A binder for this site on the single-stranded DNA-binding protein of an Actinomycetota bacterium has to match several kinds of chemistry at once. The surface combines strands bearing hydrophobic and charged side chains, a helical stretch of acidic residues and small alanines, and loops with exposed backbone. The binder here is a nanobody (VHH).

Target sequence: MADNTITLVGNLTRDPELRFTANGRAVASFGIAVGRRYQVNGEWQEQTSYFNVTAWGDLGENAAASLSKGTRIVVTGRLEQREYTTREGDKRTAIDVIADELGPSPRR

Starting nanobody: EVQLVESGGGLVQAGGSLRLSCVASGIILKDSVTAWYRQPPGNERDWVATILRDLTFYADSVKGRFTVSRDNAKNTLYLQMNSLEPEDTATYYCWDRDDDIWGQGTLVTVSS

Backbone model:
Amino acid sequence: MADNTITLVGNLTRDPELRFTANGRAVASFGIAVGRRYQVNGEWQEQTSYFNVTAWGDLGENAAASLSKGTRIVVTGRLEQREYTTREGDKRTAIDVIADELGPSPRR
Amino acid sequence: EVQLVESGGGLVQAGGSLRLSCVASGIILKDSVTAWYRQPPGNERDWVATILRDLTFYADSVKGRFTVSRDNAKNTLYLQMNSLEPEDTATYYCWDRDDDIWGQGTLVTVSS
Repeated sequence: MADNTITLVGNLTRDPELRFTANGRAVASFGIAVGRRYQVNGEWQEQTSYFNVTAWGDLGENAAASLSKGTRIVVTGRLEQREYTTREGDKRTAIDVIADELGPSPRR
Repeated sequence: EVQLVESGGGLVQAGGSLRLSCVASGIILKDSVTAWYRQPPGNERDWVATILRDLTFYADSVKGRFTVSRDNAKNTLYLQMNSLEPEDTATYYCWDRDDDIWGQGTLVTVSS
């Protein structure tokens, strides 16, 4: 069956946080800021979207070891929706990017 | 032939400190990913802290109280535990990710 795919280019909003499960599997999490530039009457405008990225296993460990806040990357992966409950008891929905690959964004 | 041996556990009163050691043989800790886990009595094993190269990572429950470190000359991993609470009572294990090898554990009991 086909799965969704996503490609994002952006900058980390924080250093990756690395945790390990009880079974020893690594998981890293960080945010990515994705900018979009467009013109209105010849003036550049910018909009920024923010995504939560999760990277498992070796990918997560490598991300934690090599990436930091502000690093520009390309991420490929899939979207996963999750429901959670806030501390106040409100149900919320979030979208996570589950990374398959991470790479530097070559500007040069 | 890869072995990890923990020591330093014992009985300590709340608010006290302990330093756990994990001596490794058959691997070089500097080049691996090593971690501390703990298993409270009657509960599942929990991750405590990891050292990855020169980076350290901690579970939320121990941040600010525990420090993981490594002495490369002695090939030894340490866990400095400060401000201990009864909830820290557990058998503490060191673990090497690359070889998936666990130590035998050292018991830490924190009394009120």

All structures are predictions, and every effect on binding is estimated from those models rather than measured. Numbering is sequential along each chain and follows no antibody scheme.

At the outset, the nanobody's Y37, W47, T50, F57 and W95 cover the target's stretch from L18 to G24, while L52, L55 and F57 of CDR2 meet the helix. Nanobody K63 forms a salt bridge with target E17, as R97 does with target D58 and E61. Each mutant is compared with the baseline, the best design up to that point.

With L52→F in CDR2, predicted affinity falls sharply. The leucine rests against target E61, whereas the mutant cannot be placed on the target with confidence. A rigid ring may be too large for the space beside the helix.

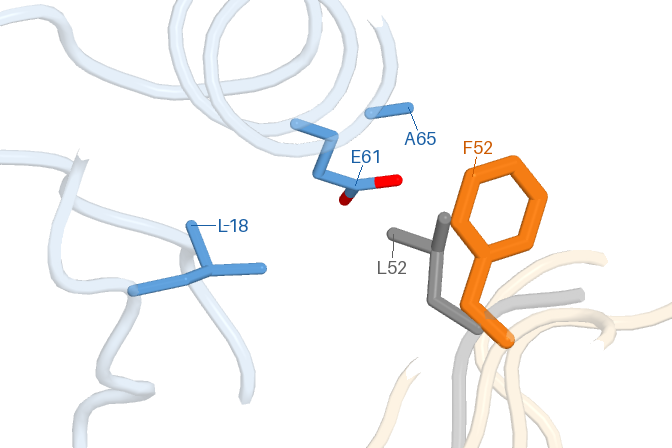
L52→F is overlaid on the earlier pose, with the old side chain gray, the new one orange, and target L18, E61 and A65 blue. Here and below, any dashes link polar atoms that lie close in one sampled model; a bond that most other predictions lack is treated as absent in the text.

V33→I, in CDR1, leaves predicted binding about where it was. Valine only grazes target F20 and E61, and the slightly longer isoleucine settles against E61. That added contact brings no evident benefit, so the baseline keeps valine.

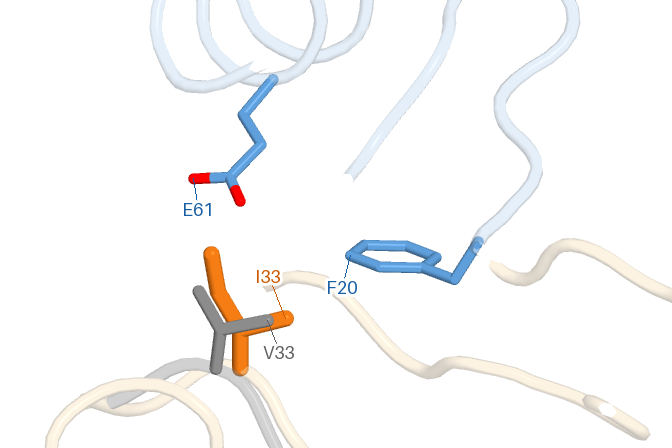
V33→I is shown beside target F20 and E61.

D100→N, in CDR3, is favored by the calculation. Neither side chain keeps a consistent contact with the target, although nanobody W95 now lies against target F20. Removing a negative charge may suit this acidic site or let the loop settle differently, but the contacts do not establish a cause. N100 joins the baseline.

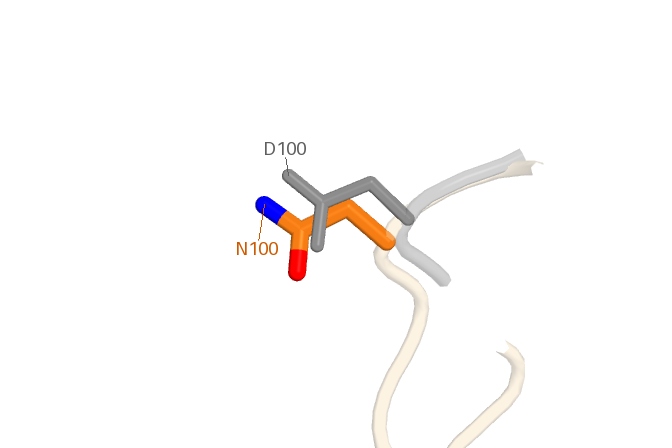
D100→N is shown with no target residue near enough to draw.

The pair T50→I/L55→I brings a large predicted loss. In the baseline, these CDR2 residues touch target F20 and A65, respectively, and the mutant yields no reliable complex. Either isoleucine could be a poor fit, and their effects cannot be separated.

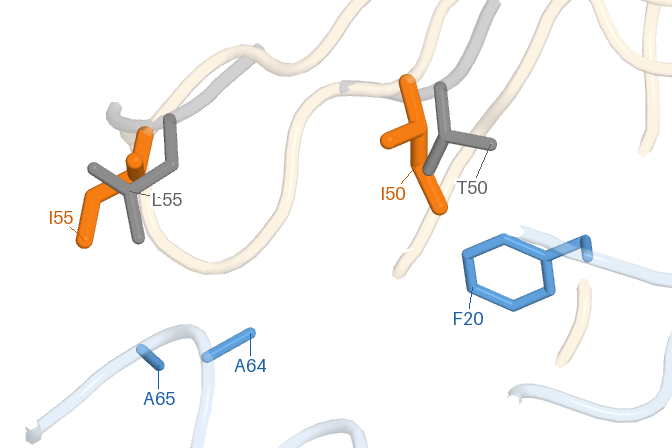
T50→I/L55→I is shown with target F20, A64 and A65.

V33→I/R97→K is predicted to boost binding. I33 again leans on target E61. In CDR3, the current baseline's R97 pairs only with target E61, whereas lysine bridges both D58 and E61 and also lies along E61. Since V33→I alone was neutral, the lysine probably supplies the gain by placing its charge well between two carboxylates, though the substitutions may cooperate. Both are carried forward.

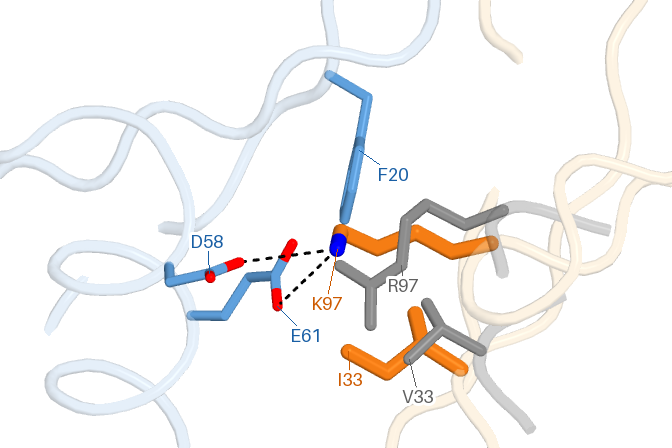
V33→I/R97→K appears with target F20, D58 and E61.

For L55→T/F57→L, the modelled interaction gets much weaker. Nanobody L55 by now only skims target A64 and A65, while F57 sits against target L18. No dependable binding mode emerges for the mutant. Losing the aromatic contact is a plausible cause, but the threonine could also be responsible.

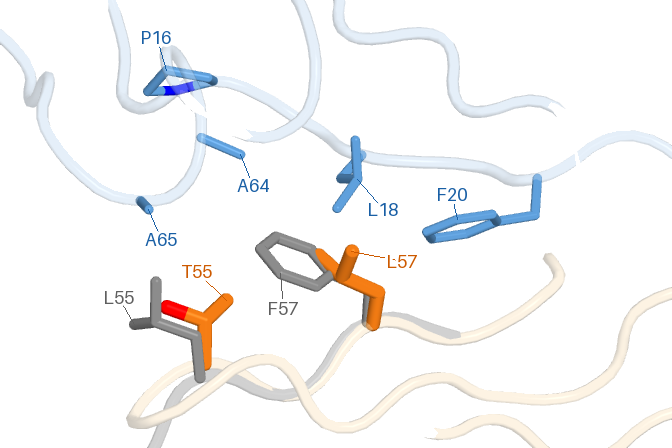
L55→T/F57→L is overlaid on the earlier pose, near target P16, L18, F20, A64 and A65.

L55→M is strongly disfavored by the calculation. Methionine makes fuller contact with target A64 and A65 than leucine does, but nanobody D60 also ends up near target E17. Repulsion between those acids may contribute, although it hardly explains so large a loss.

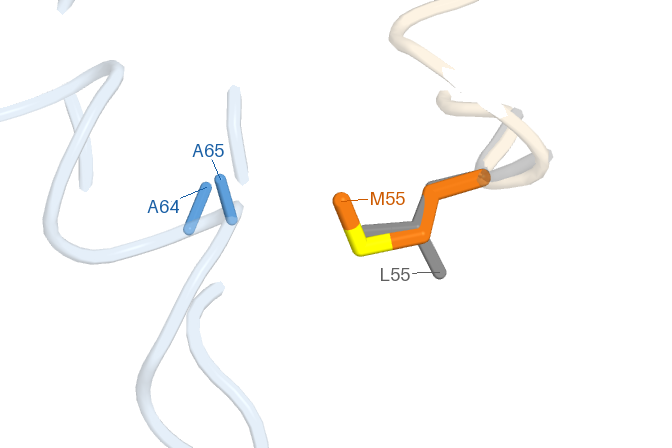
L55→M is drawn next to target A64 and A65.

Predicted affinity drops steeply with L55→P. Leucine's light touch on target A64 and A65 gives way to a model with no trustworthy placement. Proline restricts the backbone and lacks an amide hydrogen, so it may distort the CDR2 turn.

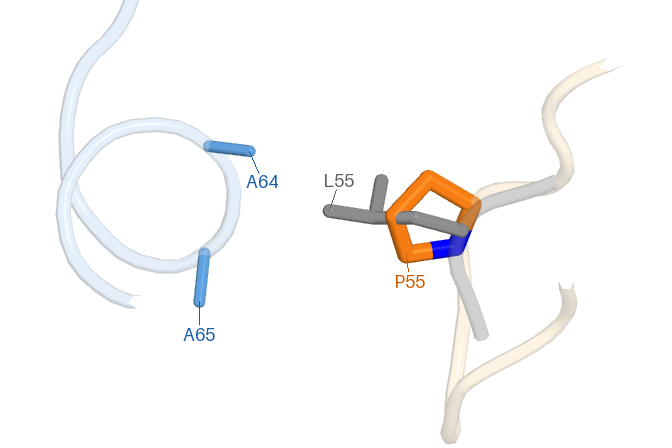
L55→P is superimposed on the earlier pose beside target A64 and A65.

L55→R gives a predicted gain. Where leucine hardly reaches the target, arginine lies across A64 and A65 and hydrogen-bonds to the backbone of A64 and L67, as well as to S68. Carbonyl oxygens at the end of a helix often lack partners, and a long, positively charged donor is well suited to them. This probably explains why arginine helps where the nonpolar methionine does not. R55 enters the baseline.

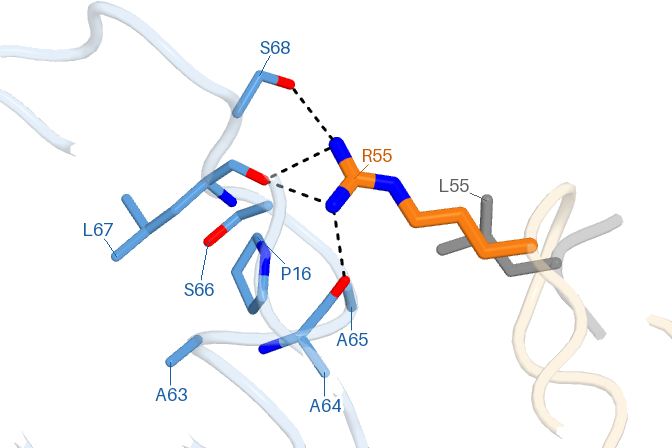
L55→R is shown with target P16 and the stretch from A63 to S68.

R53→L/F57→W, both in CDR2, is predicted to diminish binding greatly. Tryptophan keeps the phenylalanine's contacts with target L18 and A64, adds one with E17, and hydrogen-bonds to the backbone of P16. However, nanobody position 53 loses its hold on target A65, and L52 leaves both A64 and A65. The looser grip on the helix may outweigh the new contacts, though neither substitution can be singled out.

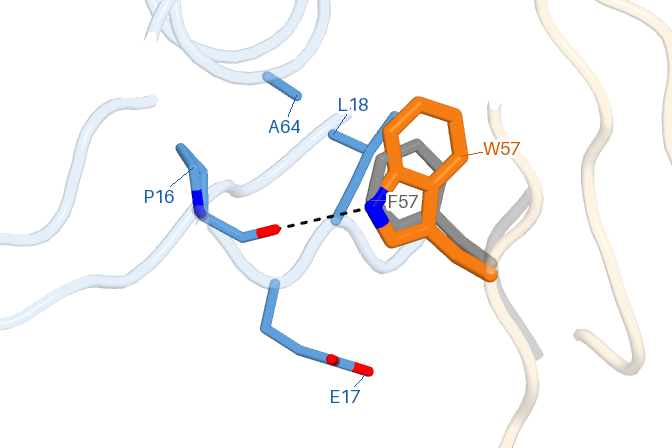
F57→W is shown among target P16, E17, L18 and A64.

T50→F makes the modelled interaction far weaker. The small threonine fits against target F20, and with phenylalanine there the complex is no longer confidently predicted. Crowding is a reasonable inference, and it agrees with the loss seen for the pair containing T50→I.

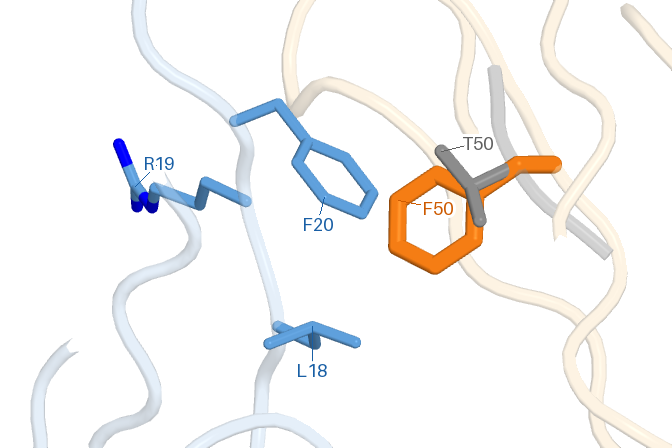
T50→F appears beside target L18, R19 and F20.

R55→K is essentially neutral in the calculation. Lysine gives up arginine's close packing and its bond to target S68, but donates hydrogen bonds to the backbone of target A64, A65 and L67. The feature that seems to matter is the one they share, a cationic donor long enough to reach that backbone. The baseline retains arginine.

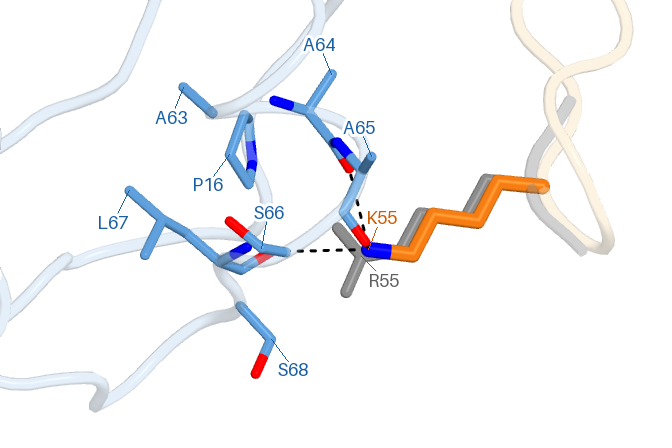
R55→K is drawn with target P16 and residues A63 through S68.

A large predicted loss follows from I33→D. An uncharged contact with target E61 is replaced by a carboxylate close to that glutamate, which is expected to repel it. Other contacts shift too, with nanobody Y37 slipping off target A22 and W95 off target F20.

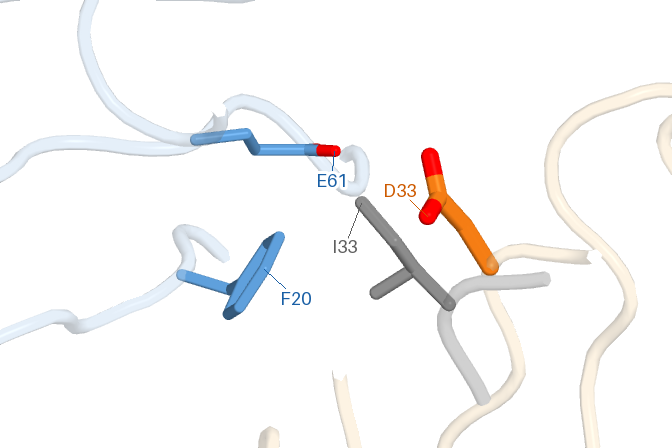
I33→D is shown near target F20 and E61.

The calculation heavily disfavors R55→L/K97→D. One substitution removes the hydrogen-bond donor at the end of the target helix, and the other puts an acid where lysine paired with target D58 and E61. Both plausibly hurt, but the mutant gives no credible complex in which to inspect them.

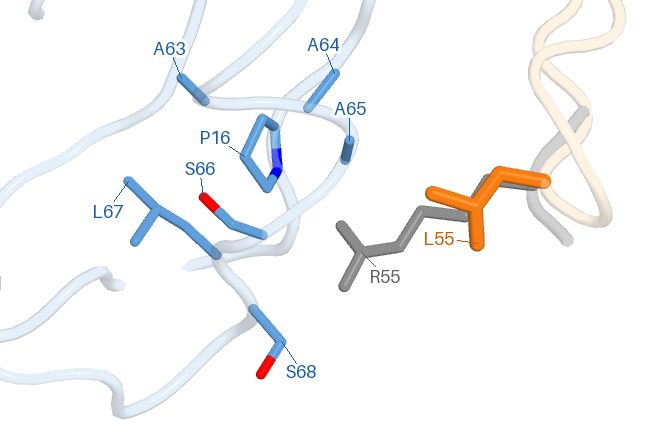
R55→L appears with target P16 and the segment from A63 to S68.

With I33→H, predicted affinity falls a long way. Isoleucine touches only target E61, while histidine touches F20 as well and hydrogen-bonds to E61. Meanwhile, nanobody Y37 loses its bond to the target's T21 backbone and its contact with A22, and nanobody L52 leaves target A64. Accommodating the ring may shift the nanobody enough to spoil the fit elsewhere.

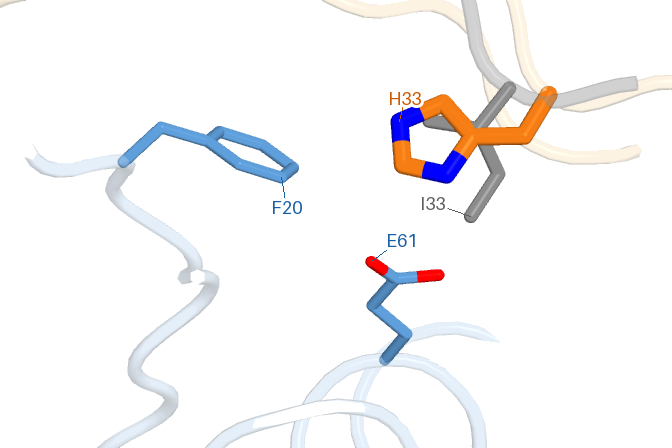
I33→H is drawn alongside target F20 and E61.

I33→V/W95→F is predicted to diminish binding severely. Valine contacts target F20 instead of E61. In CDR3, tryptophan spans target F20 and G24, but phenylalanine reaches only G24. Because valine and isoleucine were interchangeable earlier, the smaller ring is the likelier cause, although that comparison used a different baseline.

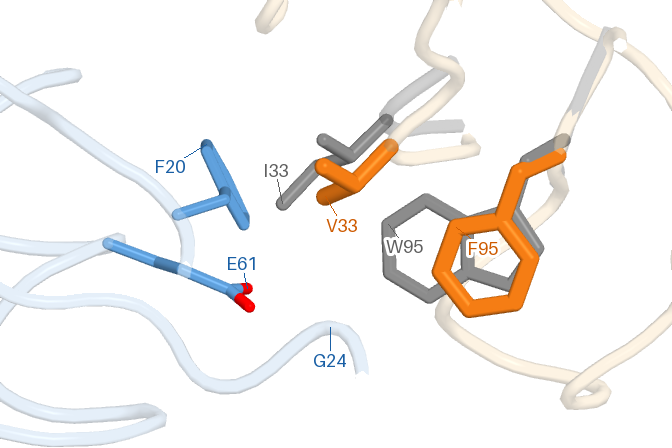
I33→V/W95→F is shown with target F20, G24 and E61.

The best design overall carries V33→I/L55→R/R97→K/D100→N. Its predicted binding is far stronger than that of the starting nanobody, and its interface is modelled with moderate confidence.

Final nanobody: EVQLVESGGGLVQAGGSLRLSCVASGIILKDSITAWYRQPPGNERDWVATILRDRTFYADSVKGRFTVSRDNAKNTLYLQMNSLEPEDTATYYCWDKDDNIWGQGTLVTVSS

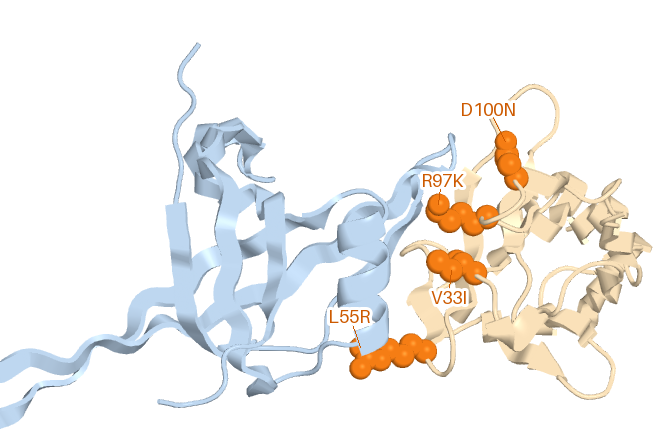
The whole final complex has the target in pale blue and the nanobody in pale orange, with side chains that differ from the start as orange spheres.

For this target, the predictions favor a binder that meets the helix with two positive charges. Position 55 calls for a long cationic donor, arginine or lysine, that reaches the target backbone at A64 and L67. Position 97 appears best served by a lysine pairing with target D58 and E61. Away from direct contact, neutral asparagine is preferred to aspartate at position 100.

Along the target's L18 to G24 stretch, the favored design keeps its aromatic Y37, W47, F57 and W95 and a small threonine at 50, with K63 nearby to pair with target E17. Its L52 and R53 rest on the helix's alanines, and position 33 takes a compact aliphatic residue, isoleucine or valine. The calculations argue against phenylalanine at 50 or 52, proline or methionine at 55, histidine at 33, and acids facing target E61. They also caution against adding local contacts at the expense of those already present across the interface.